The chemical problem at this site was how to cover a hydrophobic patch surrounded by carboxylates. A binder had to fit nonpolar side chains against a mostly helical surface while leaving the nearby acids either solvated or paired. The target was a MafI family immunity protein from Amycolatopsis, and the binder was a nanobody. All structures and binding changes described here were computed predictions, with nothing measured at the bench.

Target sequence: MTEDRATLYASWNRTRRHLAAARADISDQPDVDLSIADDFIQHNELGLAFDCLVEIGDEVNARVAFWRALDEAAREMGLYKEPQSGSARLCLERLAAAE

Starting nanobody: EVQLVESGGGLVQPGGSLRLSCTTSTSVFKYFATGWYRQAPGKQRELVASIKSDGYIDYADSMKGRFTISRDNARNTVFLEMNNLTTEDTAVYYCNAFLLLRRYKFGLYWGQGTQVTVSS

Predicted structure:
């Protein structure tokens, strides 16, 4: 395994930890359906998992800890550096509102 | 990263038929809404047909009866069957895919397009 591949796997693992923290923060909410986000994570579609969690968090008015975890995932994946997706913008807006 | 590749375009005579295909790189295609759009020279891109993950289909009014959209989630592919083509159907045809959740649309992706030319 090359050094570049090991660096990439480490980054993916950090992203998964941040997504898992966000997921855990909202998992106690009634009627939250996490199955699609879980399937995206299982298939290493971490960007799509982020998108799905952002919508769920907005729907349930998630706490600041949720948005901080998603912010860390977005930073790890570089979602703020390019033309930002709608989900990345929404994450920033909700984090700012919650702090 | 989701990539979309269209194929099946080409030159066809008026009254003819073509079948377009759009294959995606993602194994989670079953969660995506997908559709076909077209853009003729000098015109804006317009919807041709769309099919949601639950199978709901919407056609542009002018396409009803002539065009059929379908999807094969096992093959990560969406199709457009076009019948009774006229010169007005000449355009670049694009597929798209997006994750349509309850309130928001995420992950919008476009293919590079396939040319359809209807000419005698």
């Amino acid at each position: 395994m090359t050094e570049d591949r090991a660096t990439l796997y480490a980054s993916w693992n950090r992203t998964r930890r941040h997504l898992a923290a966000a997921r855990a923060d909202i998992s106690d909410q009634p009627d939250v359906d996490l199955s699609i986000a879980d399937d995206f994570i299982q298939h290493n579609e971490l960007g799509l998992a982020f998108d799905c969690l952002v919508e769920i968090g907005d729907e349930v008015n998630a706490r600041v800890a949720f948005w901080r975890a998603l912010d860390e995932a977005a930073r790890e994946m570089g979602l703020y550096k390019e033309p930002q997706s709608g989900s990345a913008r929404l994450c920033l807006e909700r984090l700012a509102a919650a702090e | 990263e989701v990539q979309l590749v269209e194929s099946g375009g080409g030159l066809v005579q008026p009254g003819g038929s073509l079948r377009l295909s759009c294959t995606t790189s993602t194994s989670v295609f079953k969660y995506f809404a997908t559709g076909w759009y077209r853009q003729a020279p000098g015109k804006q891109r317009e919807l041709v047909a769309s099919i949601k993950s639950d199978g709901y289909i919407d056609y542009a009014d002018s396409m009803k009866g002539r065009f059929t959209i379908s999807r094969d989630n096992a093959r990560n592919t969406v199709f457009l069957e076009m019948n009774n083509l006229t010169t007005e159907d000449t355009a670049v045809y694009y597929c798209n895919a997006f994750l349509l959740l309850r309130r928001y649309k995420f992950g919008l992706y476009w293919g590079q397009g396939t040319q359809v030319t209807v000419s005698s």

Residues are numbered sequentially along each chain, without an antibody numbering scheme. In the starting model, the binder's CDR1 placed V28 against target F40 and H43, Y31 against I36, D39 and F40, and F32 against L48, while T26 hydrogen-bonded to target E45. CDR3 met target F40 through L99, and C52 and E55 through L101. Its R102, R103, Y104 and F106 lay along the target's acidic stretch of D51, E55, D58 and E59. Each variant was made from, and compared with, the working design, meaning the best one up to that point.

## Variant 1: R102N

Changing R to N at position 102 was predicted to weaken binding. The arginine had formed a salt bridge with target E59 and a backbone hydrogen bond to E55. The variant could not be placed reliably, but a short, neutral amide was probably a poor replacement for that charged partner.

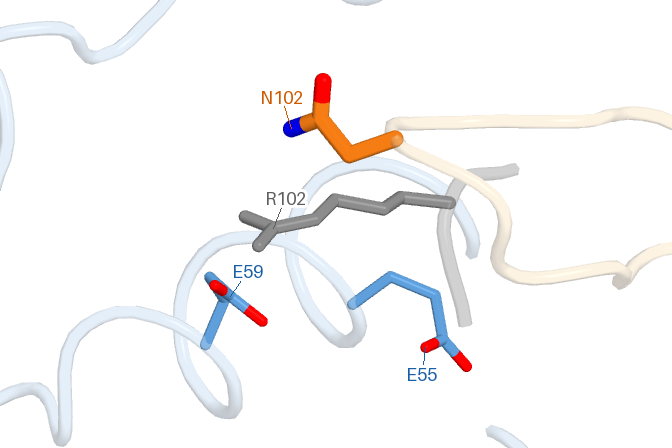
R to N at position 102 beside target E55 and E59, with the old side chain in gray, the new one in orange and target residues in blue. Throughout, dashed lines are the polar contacts of just the one model drawn; the text counts only contacts that most of the models share.

## Variant 2: R102E

With R to E at position 102, the nanobody was again predicted to bind more weakly. No dependable pose emerged. In the original arrangement, glutamate would have faced target E55 and E59, presumably turning attraction into repulsion.

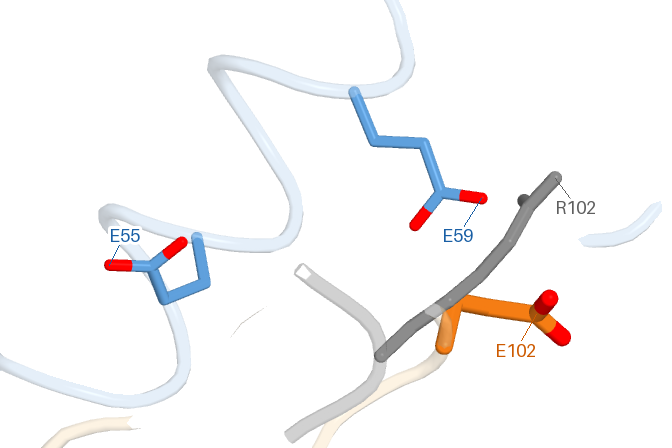
R to E at position 102, with target E55 and E59.

## Variant 3: F106I

The substitution F to I at position 106 lowered predicted binding. The phenyl ring had rested against target D51, E55, G86 and S87. The new geometry was uncertain, though a smaller, branched side chain may have been unable to cover the same surface.

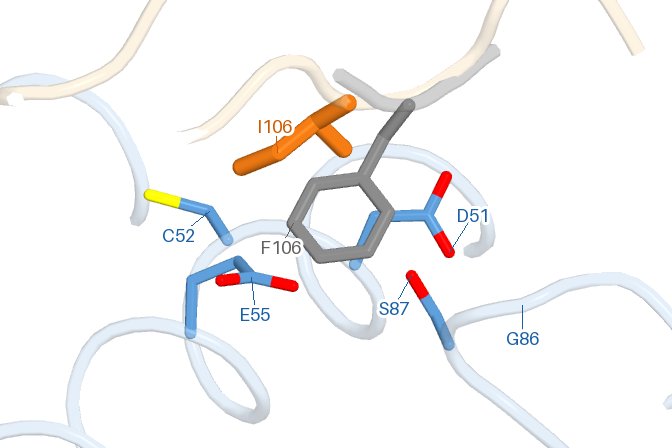
F to I at position 106 among target D51, C52, E55, G86 and S87.

## Variant 4: Y31M

The variant with Y to M at position 31 was predicted to bind far more weakly. Tyrosine had lain against target I36, D39 and F40 while hydrogen-bonding to D39. Methionine has neither a ring nor a hydroxyl, which may explain why no convincing complex was found.

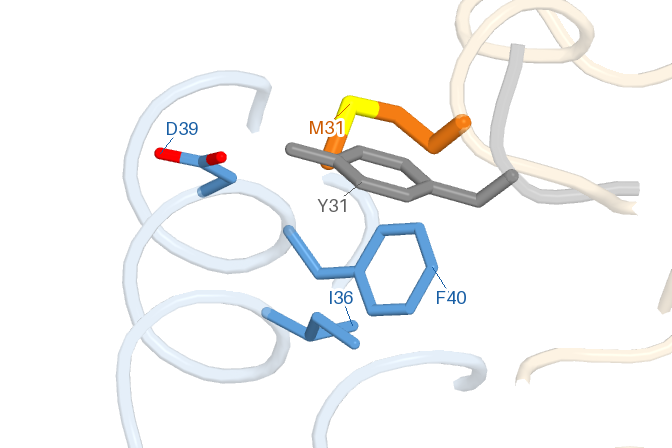
Y to M at position 31, with target I36, D39 and F40.

## Variant 5: Y31F

Y to F at position 31 also weakened predicted binding, though less than methionine had. Phenylalanine kept a ring for target I36 and F40 but had no hydroxyl to offer D39. Its placement was unreliable, so the idea that both ring and hydroxyl contributed remained an inference.

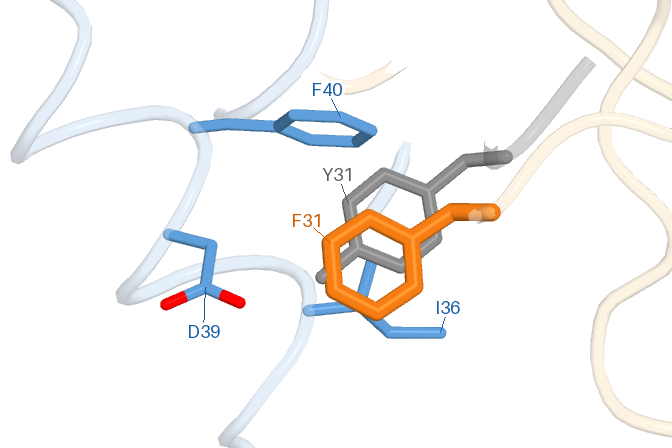
Y to F at position 31 next to target I36, D39 and F40.

## Variant 6: F106K

Weaker binding was predicted for F to K at position 106. Lysine could in principle have paired with target D51 or E55, which the ring had touched, but the model settled on no clear arrangement. Together with the isoleucine result, this suggested that a broad, flat side chain mattered more here than charge.

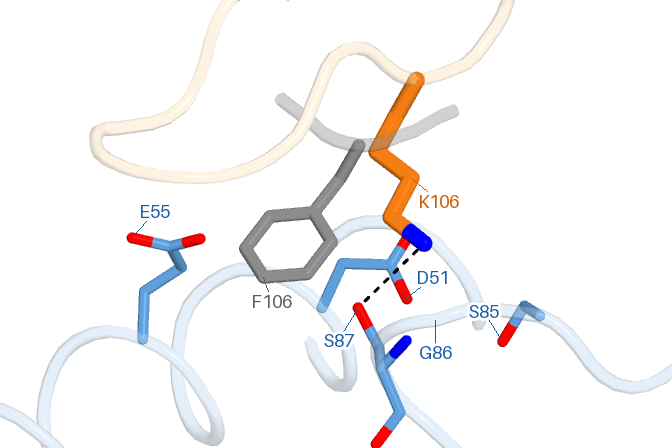
F to K at position 106, with target D51, E55, S85, G86 and S87.

## Variant 7: R103K

Changing R to K at position 103 left predicted binding about the same. Lysine preserved the backbone hydrogen bond to target E55 and the salt bridge with D58, apparently covering arginine's main role. Packing against target E59 disappeared, as did the contact between binder L101 and target E55, without evident cost. The working design kept arginine.

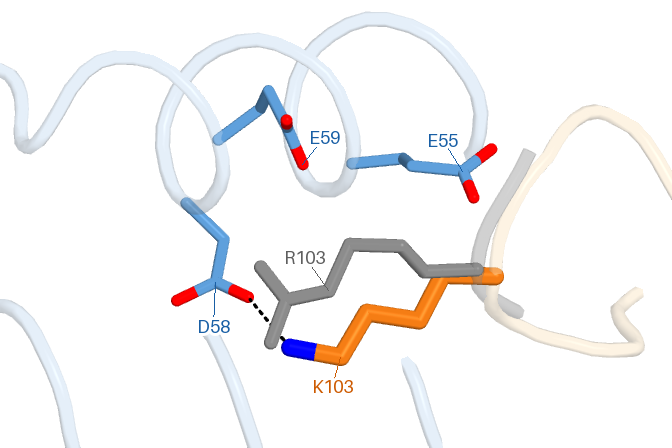
R to K at position 103 beside target E55, D58 and E59.

## Variant 8: L100K

With L to K at position 100, the nanobody was predicted to bind more tightly, and this became the working design. Neither residue touched the target consistently. Elsewhere, binder L101 gained packing on target I36 and lost it on E55, and binder Y104 stopped packing against D58. Extra positive charge near an acidic surface or a small loop adjustment could have helped, but the contacts did not establish the cause.

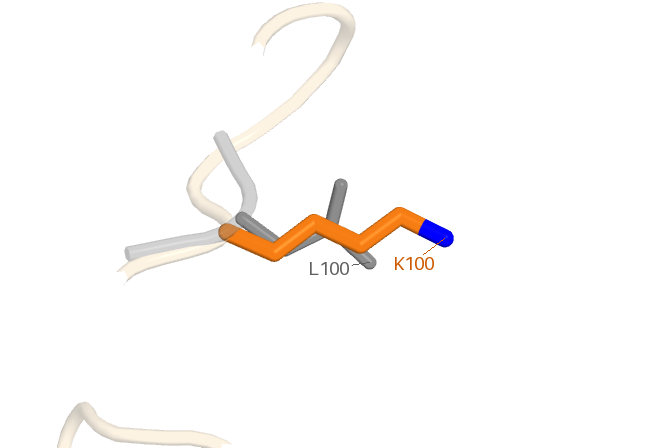
L to K at position 100, with no target residue near enough to draw.

## Variant 9: S27D

S to D at position 27 caused a large drop in predicted binding. Serine had only grazed target H43, so there was little direct contact to lose. The variant had no trustworthy pose, but adding a carboxylate to a loop that faced target D39 and E45 may have been repulsive.

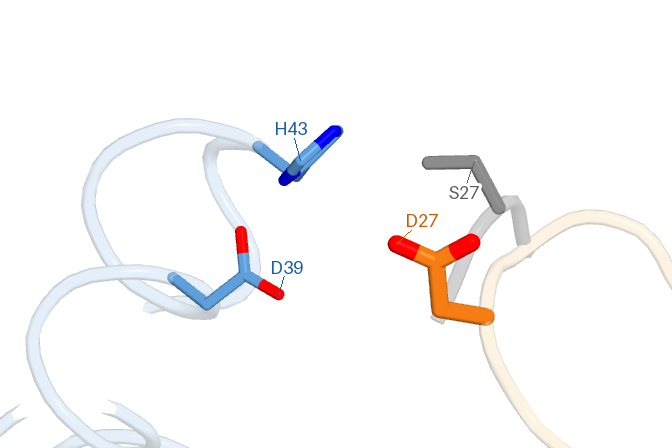
S to D at position 27 near target D39 and H43, with the variant laid onto the earlier design's pose.

## Variant 10: S27G

Predicted binding was essentially unchanged by S to G at position 27, and serine stayed. Glycine brushed target H43 and E45, where serine had brushed only H43. The serine side chain therefore seemed dispensable, suggesting that aspartate's penalty came from what it introduced.

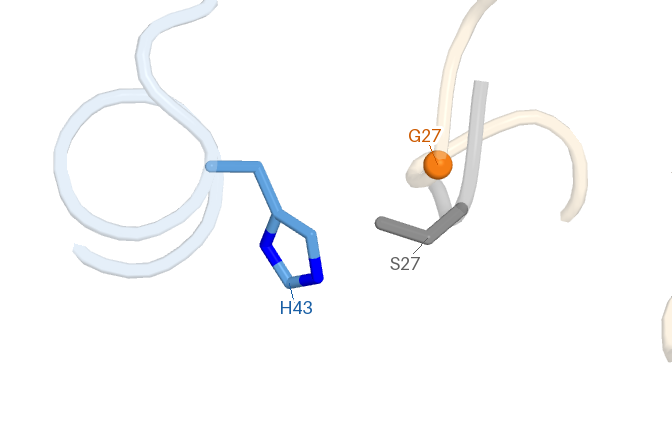
S to G at position 27 beside target H43.

## Variant 11: L101V

The variant carrying L to V at position 101 was predicted to bind much more weakly. Leucine had bridged target I36 and C52 in the working design, whereas valine gave no well-defined complex. Valine is also hydrophobic, but it is shorter and branches next to the backbone, so it probably lacked the necessary reach or shape.

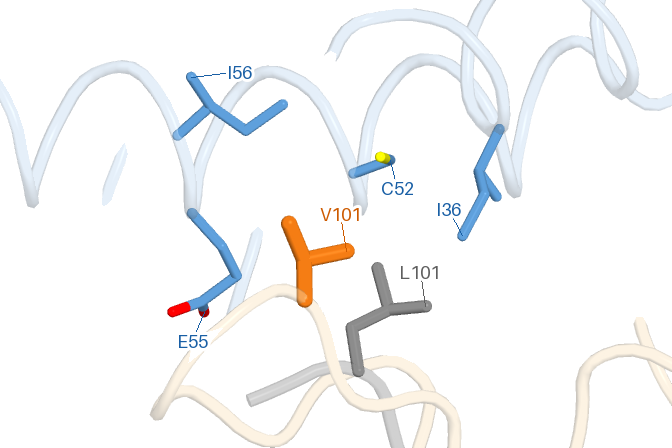
L to V at position 101, with target I36, C52, E55 and I56.

## Variant 12: F32P

Substituting F to P at position 32 reduced predicted binding. Phenylalanine had leaned on target L48, while proline made no lasting contact and the nanobody docked differently. Proline both removes the aromatic ring and constrains the backbone, and either could have been responsible.

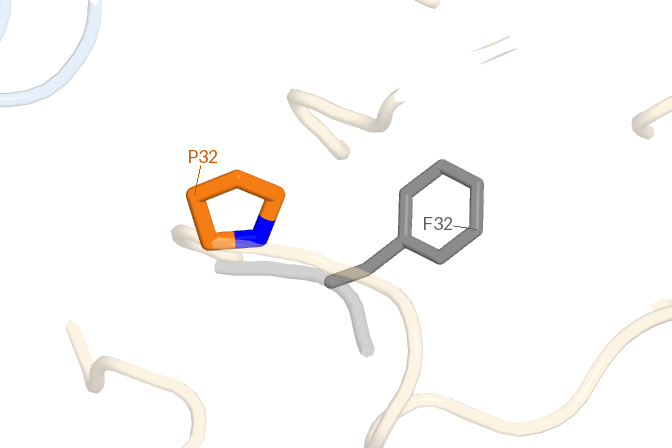
F to P at position 32, with the old binder laid onto the new pose and no target residue close enough to draw.

## Variant 13: L99I

L to I at position 99 was predicted to tighten binding and joined K100 in the working design. Leucine had touched target F40, and isoleucine reached both F40 and L48. Binder F106 also gained contacts with target L48 and C52, although binder L101 lost C52. Moving the side chain's branch point apparently let the hydrophobic cluster fit together better.

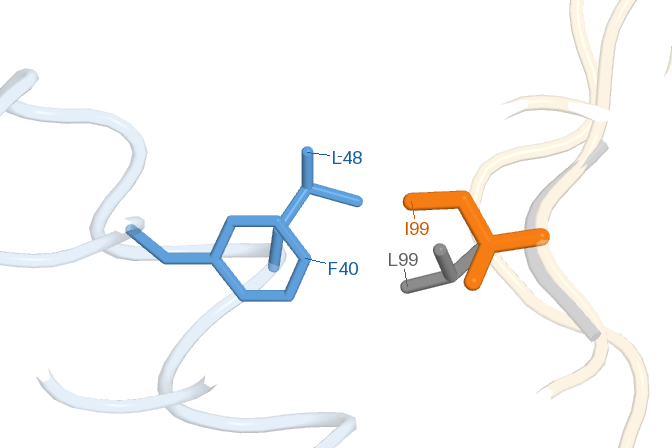
L to I at position 99, with target F40 and L48.

## Variant 14: F32H

Much weaker binding was predicted after F to H at position 32. The phenyl ring had still been resting on target L48, and the histidine variant could not be docked with confidence. Histidine is aromatic but more polar, so this result and the proline one were consistent with a need for a large nonpolar side chain.

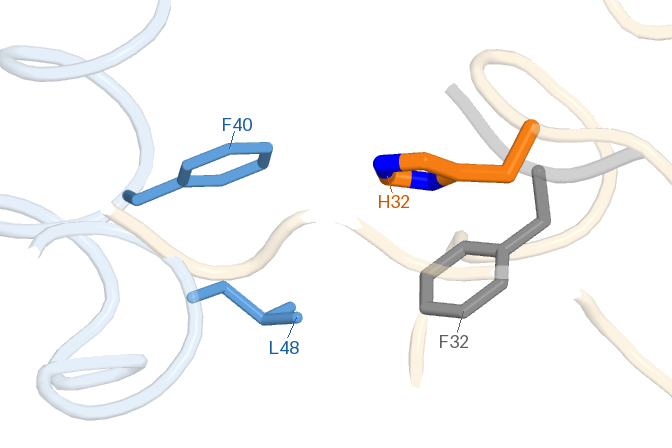
F to H at position 32 near target F40 and L48, with the variant laid onto the earlier design's pose.

## Variant 15: Y31I

With Y to I at position 31, predicted binding fell sharply. The packing against target I36, D39 and F40 and the hydrogen bond to D39 were gone, and isoleucine found no stable partner in the altered pose. As with methionine, hydrophobicity alone seemed insufficient to replace tyrosine.

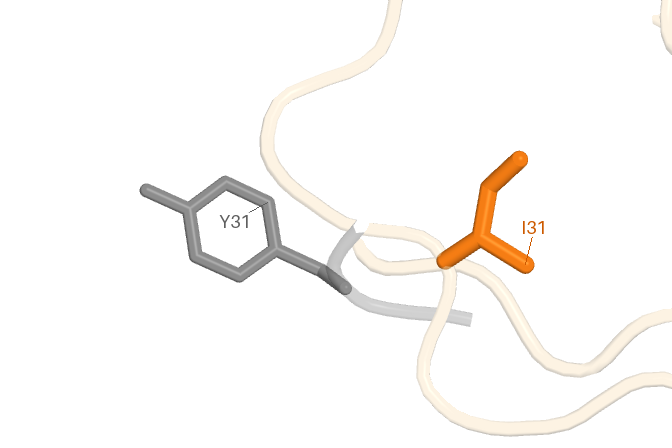
Y to I at position 31, with the old binder laid onto the new pose and no target residue within drawing range.

## Variant 16: R102E revisited

R to E at position 102, now alongside I99 and K100, was predicted to make binding far weaker. Arginine had packed against target E59 and formed a salt bridge with it. Glutamate held no consistent contact, and the binder adopted another pose. Every substitution tried here thus pointed toward a preference for positive charge opposite E59.

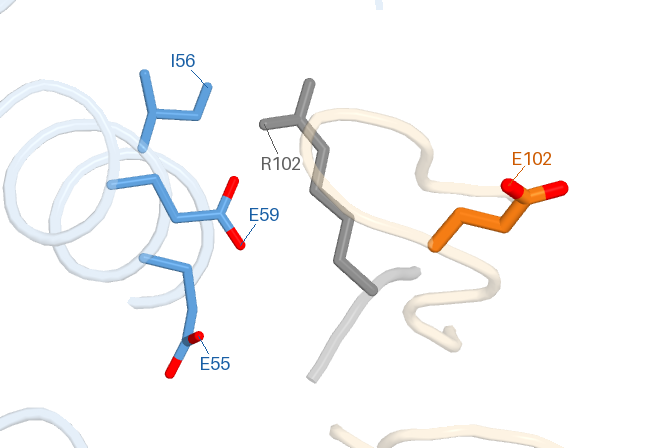
R to E at position 102, with target E55, I56 and E59.

## Variant 17: R103Y

The nanobody with R to Y at position 103 was predicted to bind more weakly. The backbone hydrogen bond to target E55 survived, but the salt bridge with D58 did not. Since lysine had been tolerated, the loss of positive charge was a likely explanation.

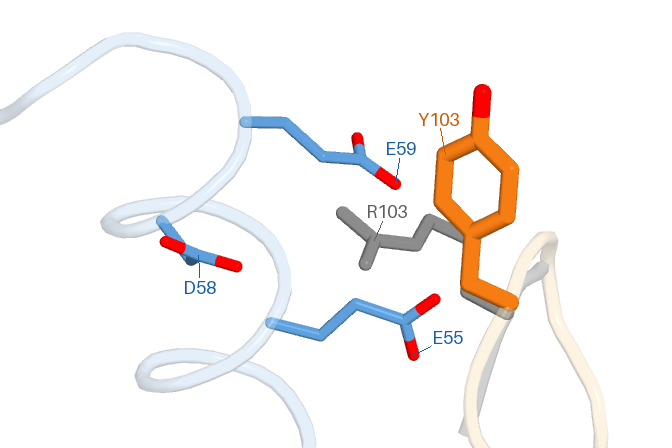
R to Y at position 103 beside target E55, D58 and E59.

## Variant 18: Y109L

Changing Y to L at position 109 gave tighter predicted binding, and the substitution was carried forward. Tyrosine had only skimmed target L48, and leucine made no persistent contact. Binder R103 even lost its salt bridge with target D58, so that particular pairing appeared not to be essential. The contacts did not explain the gain.

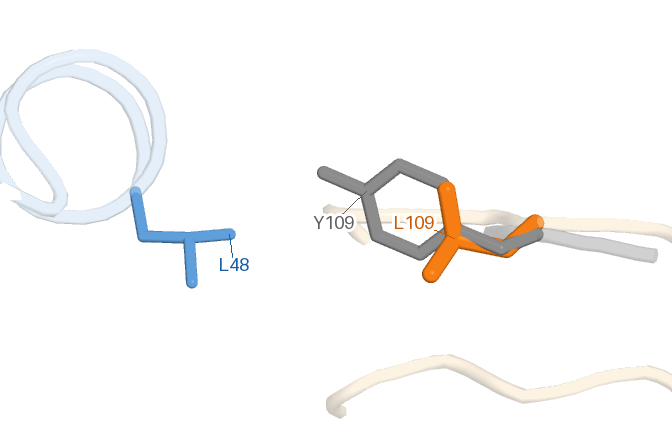
Y to L at position 109, with target L48.

## Variant 19: G107K

G to K at position 107 was predicted to weaken binding greatly. Glycine had lightly touched target L48 and D51, and lysine formed a salt bridge with D51. Binder K30 also paired with target D39, while binder V2 and K100 met L48 and I36, respectively. However, binder F32 lost target L48, I99 lost F40 and L101 lost I36. The new contacts apparently could not make up for disturbing the established hydrophobic packing.

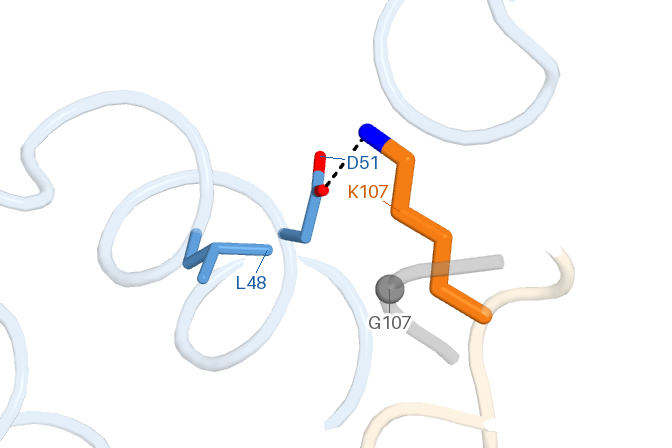
G to K at position 107 near target L48 and D51, with the old binder laid onto the new pose.

## The resulting design

The best design combined L to I at position 99, L to K at position 100 and Y to L at position 109. It was predicted to bind far more tightly than the starting nanobody, although confidence in its modelled interface was only moderate.

Final sequence: EVQLVESGGGLVQPGGSLRLSCTTSTSVFKYFATGWYRQAPGKQRELVASIKSDGYIDYADSMKGRFTISRDNARNTVFLEMNNLTTEDTAVYYCNAFIKLRRYKFGLLWGQGTQVTVSS

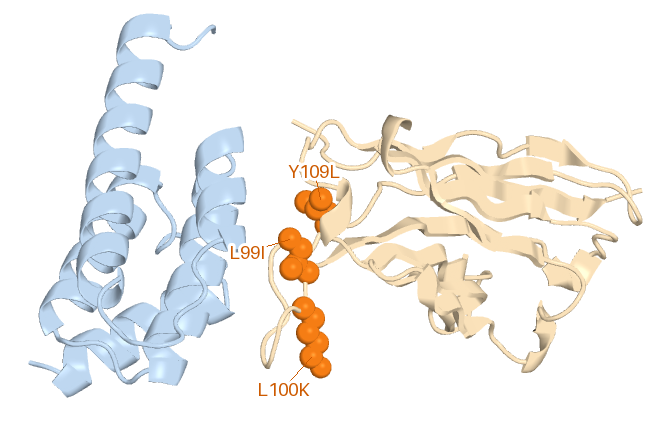
The whole final complex, with the target in pale blue, the binder in pale orange and the side chains that differ from the start as orange spheres.

The predictions favored closely fitted nonpolar side chains over target I36, F40, L48 and C52. On the binder, that meant phenylalanine at 32 and 106, isoleucine at 99 and leucine at 101, together with a tyrosine at 31 that could both pack and hydrogen-bond to target D39. Shape mattered even among similar hydrophobic residues.

Opposite target E55, D58 and E59, they favored a positively charged CDR3, with arginine at 102 and arginine or lysine at 103. Binder K100 and L109 helped without steady contacts of their own. Binder T26, V28 and Y104 also sat in the interface, with Y104 hydrogen-bonding to target E55 and D58, but alternatives there went untested.

The changes to avoid, according to the predictions, were acids at binder positions 27 and 102, replacement of the aromatics at 31, 32 and 106, a shorter side chain at 101, and a salt bridge gained at the expense of hydrophobic packing, as with lysine at 107.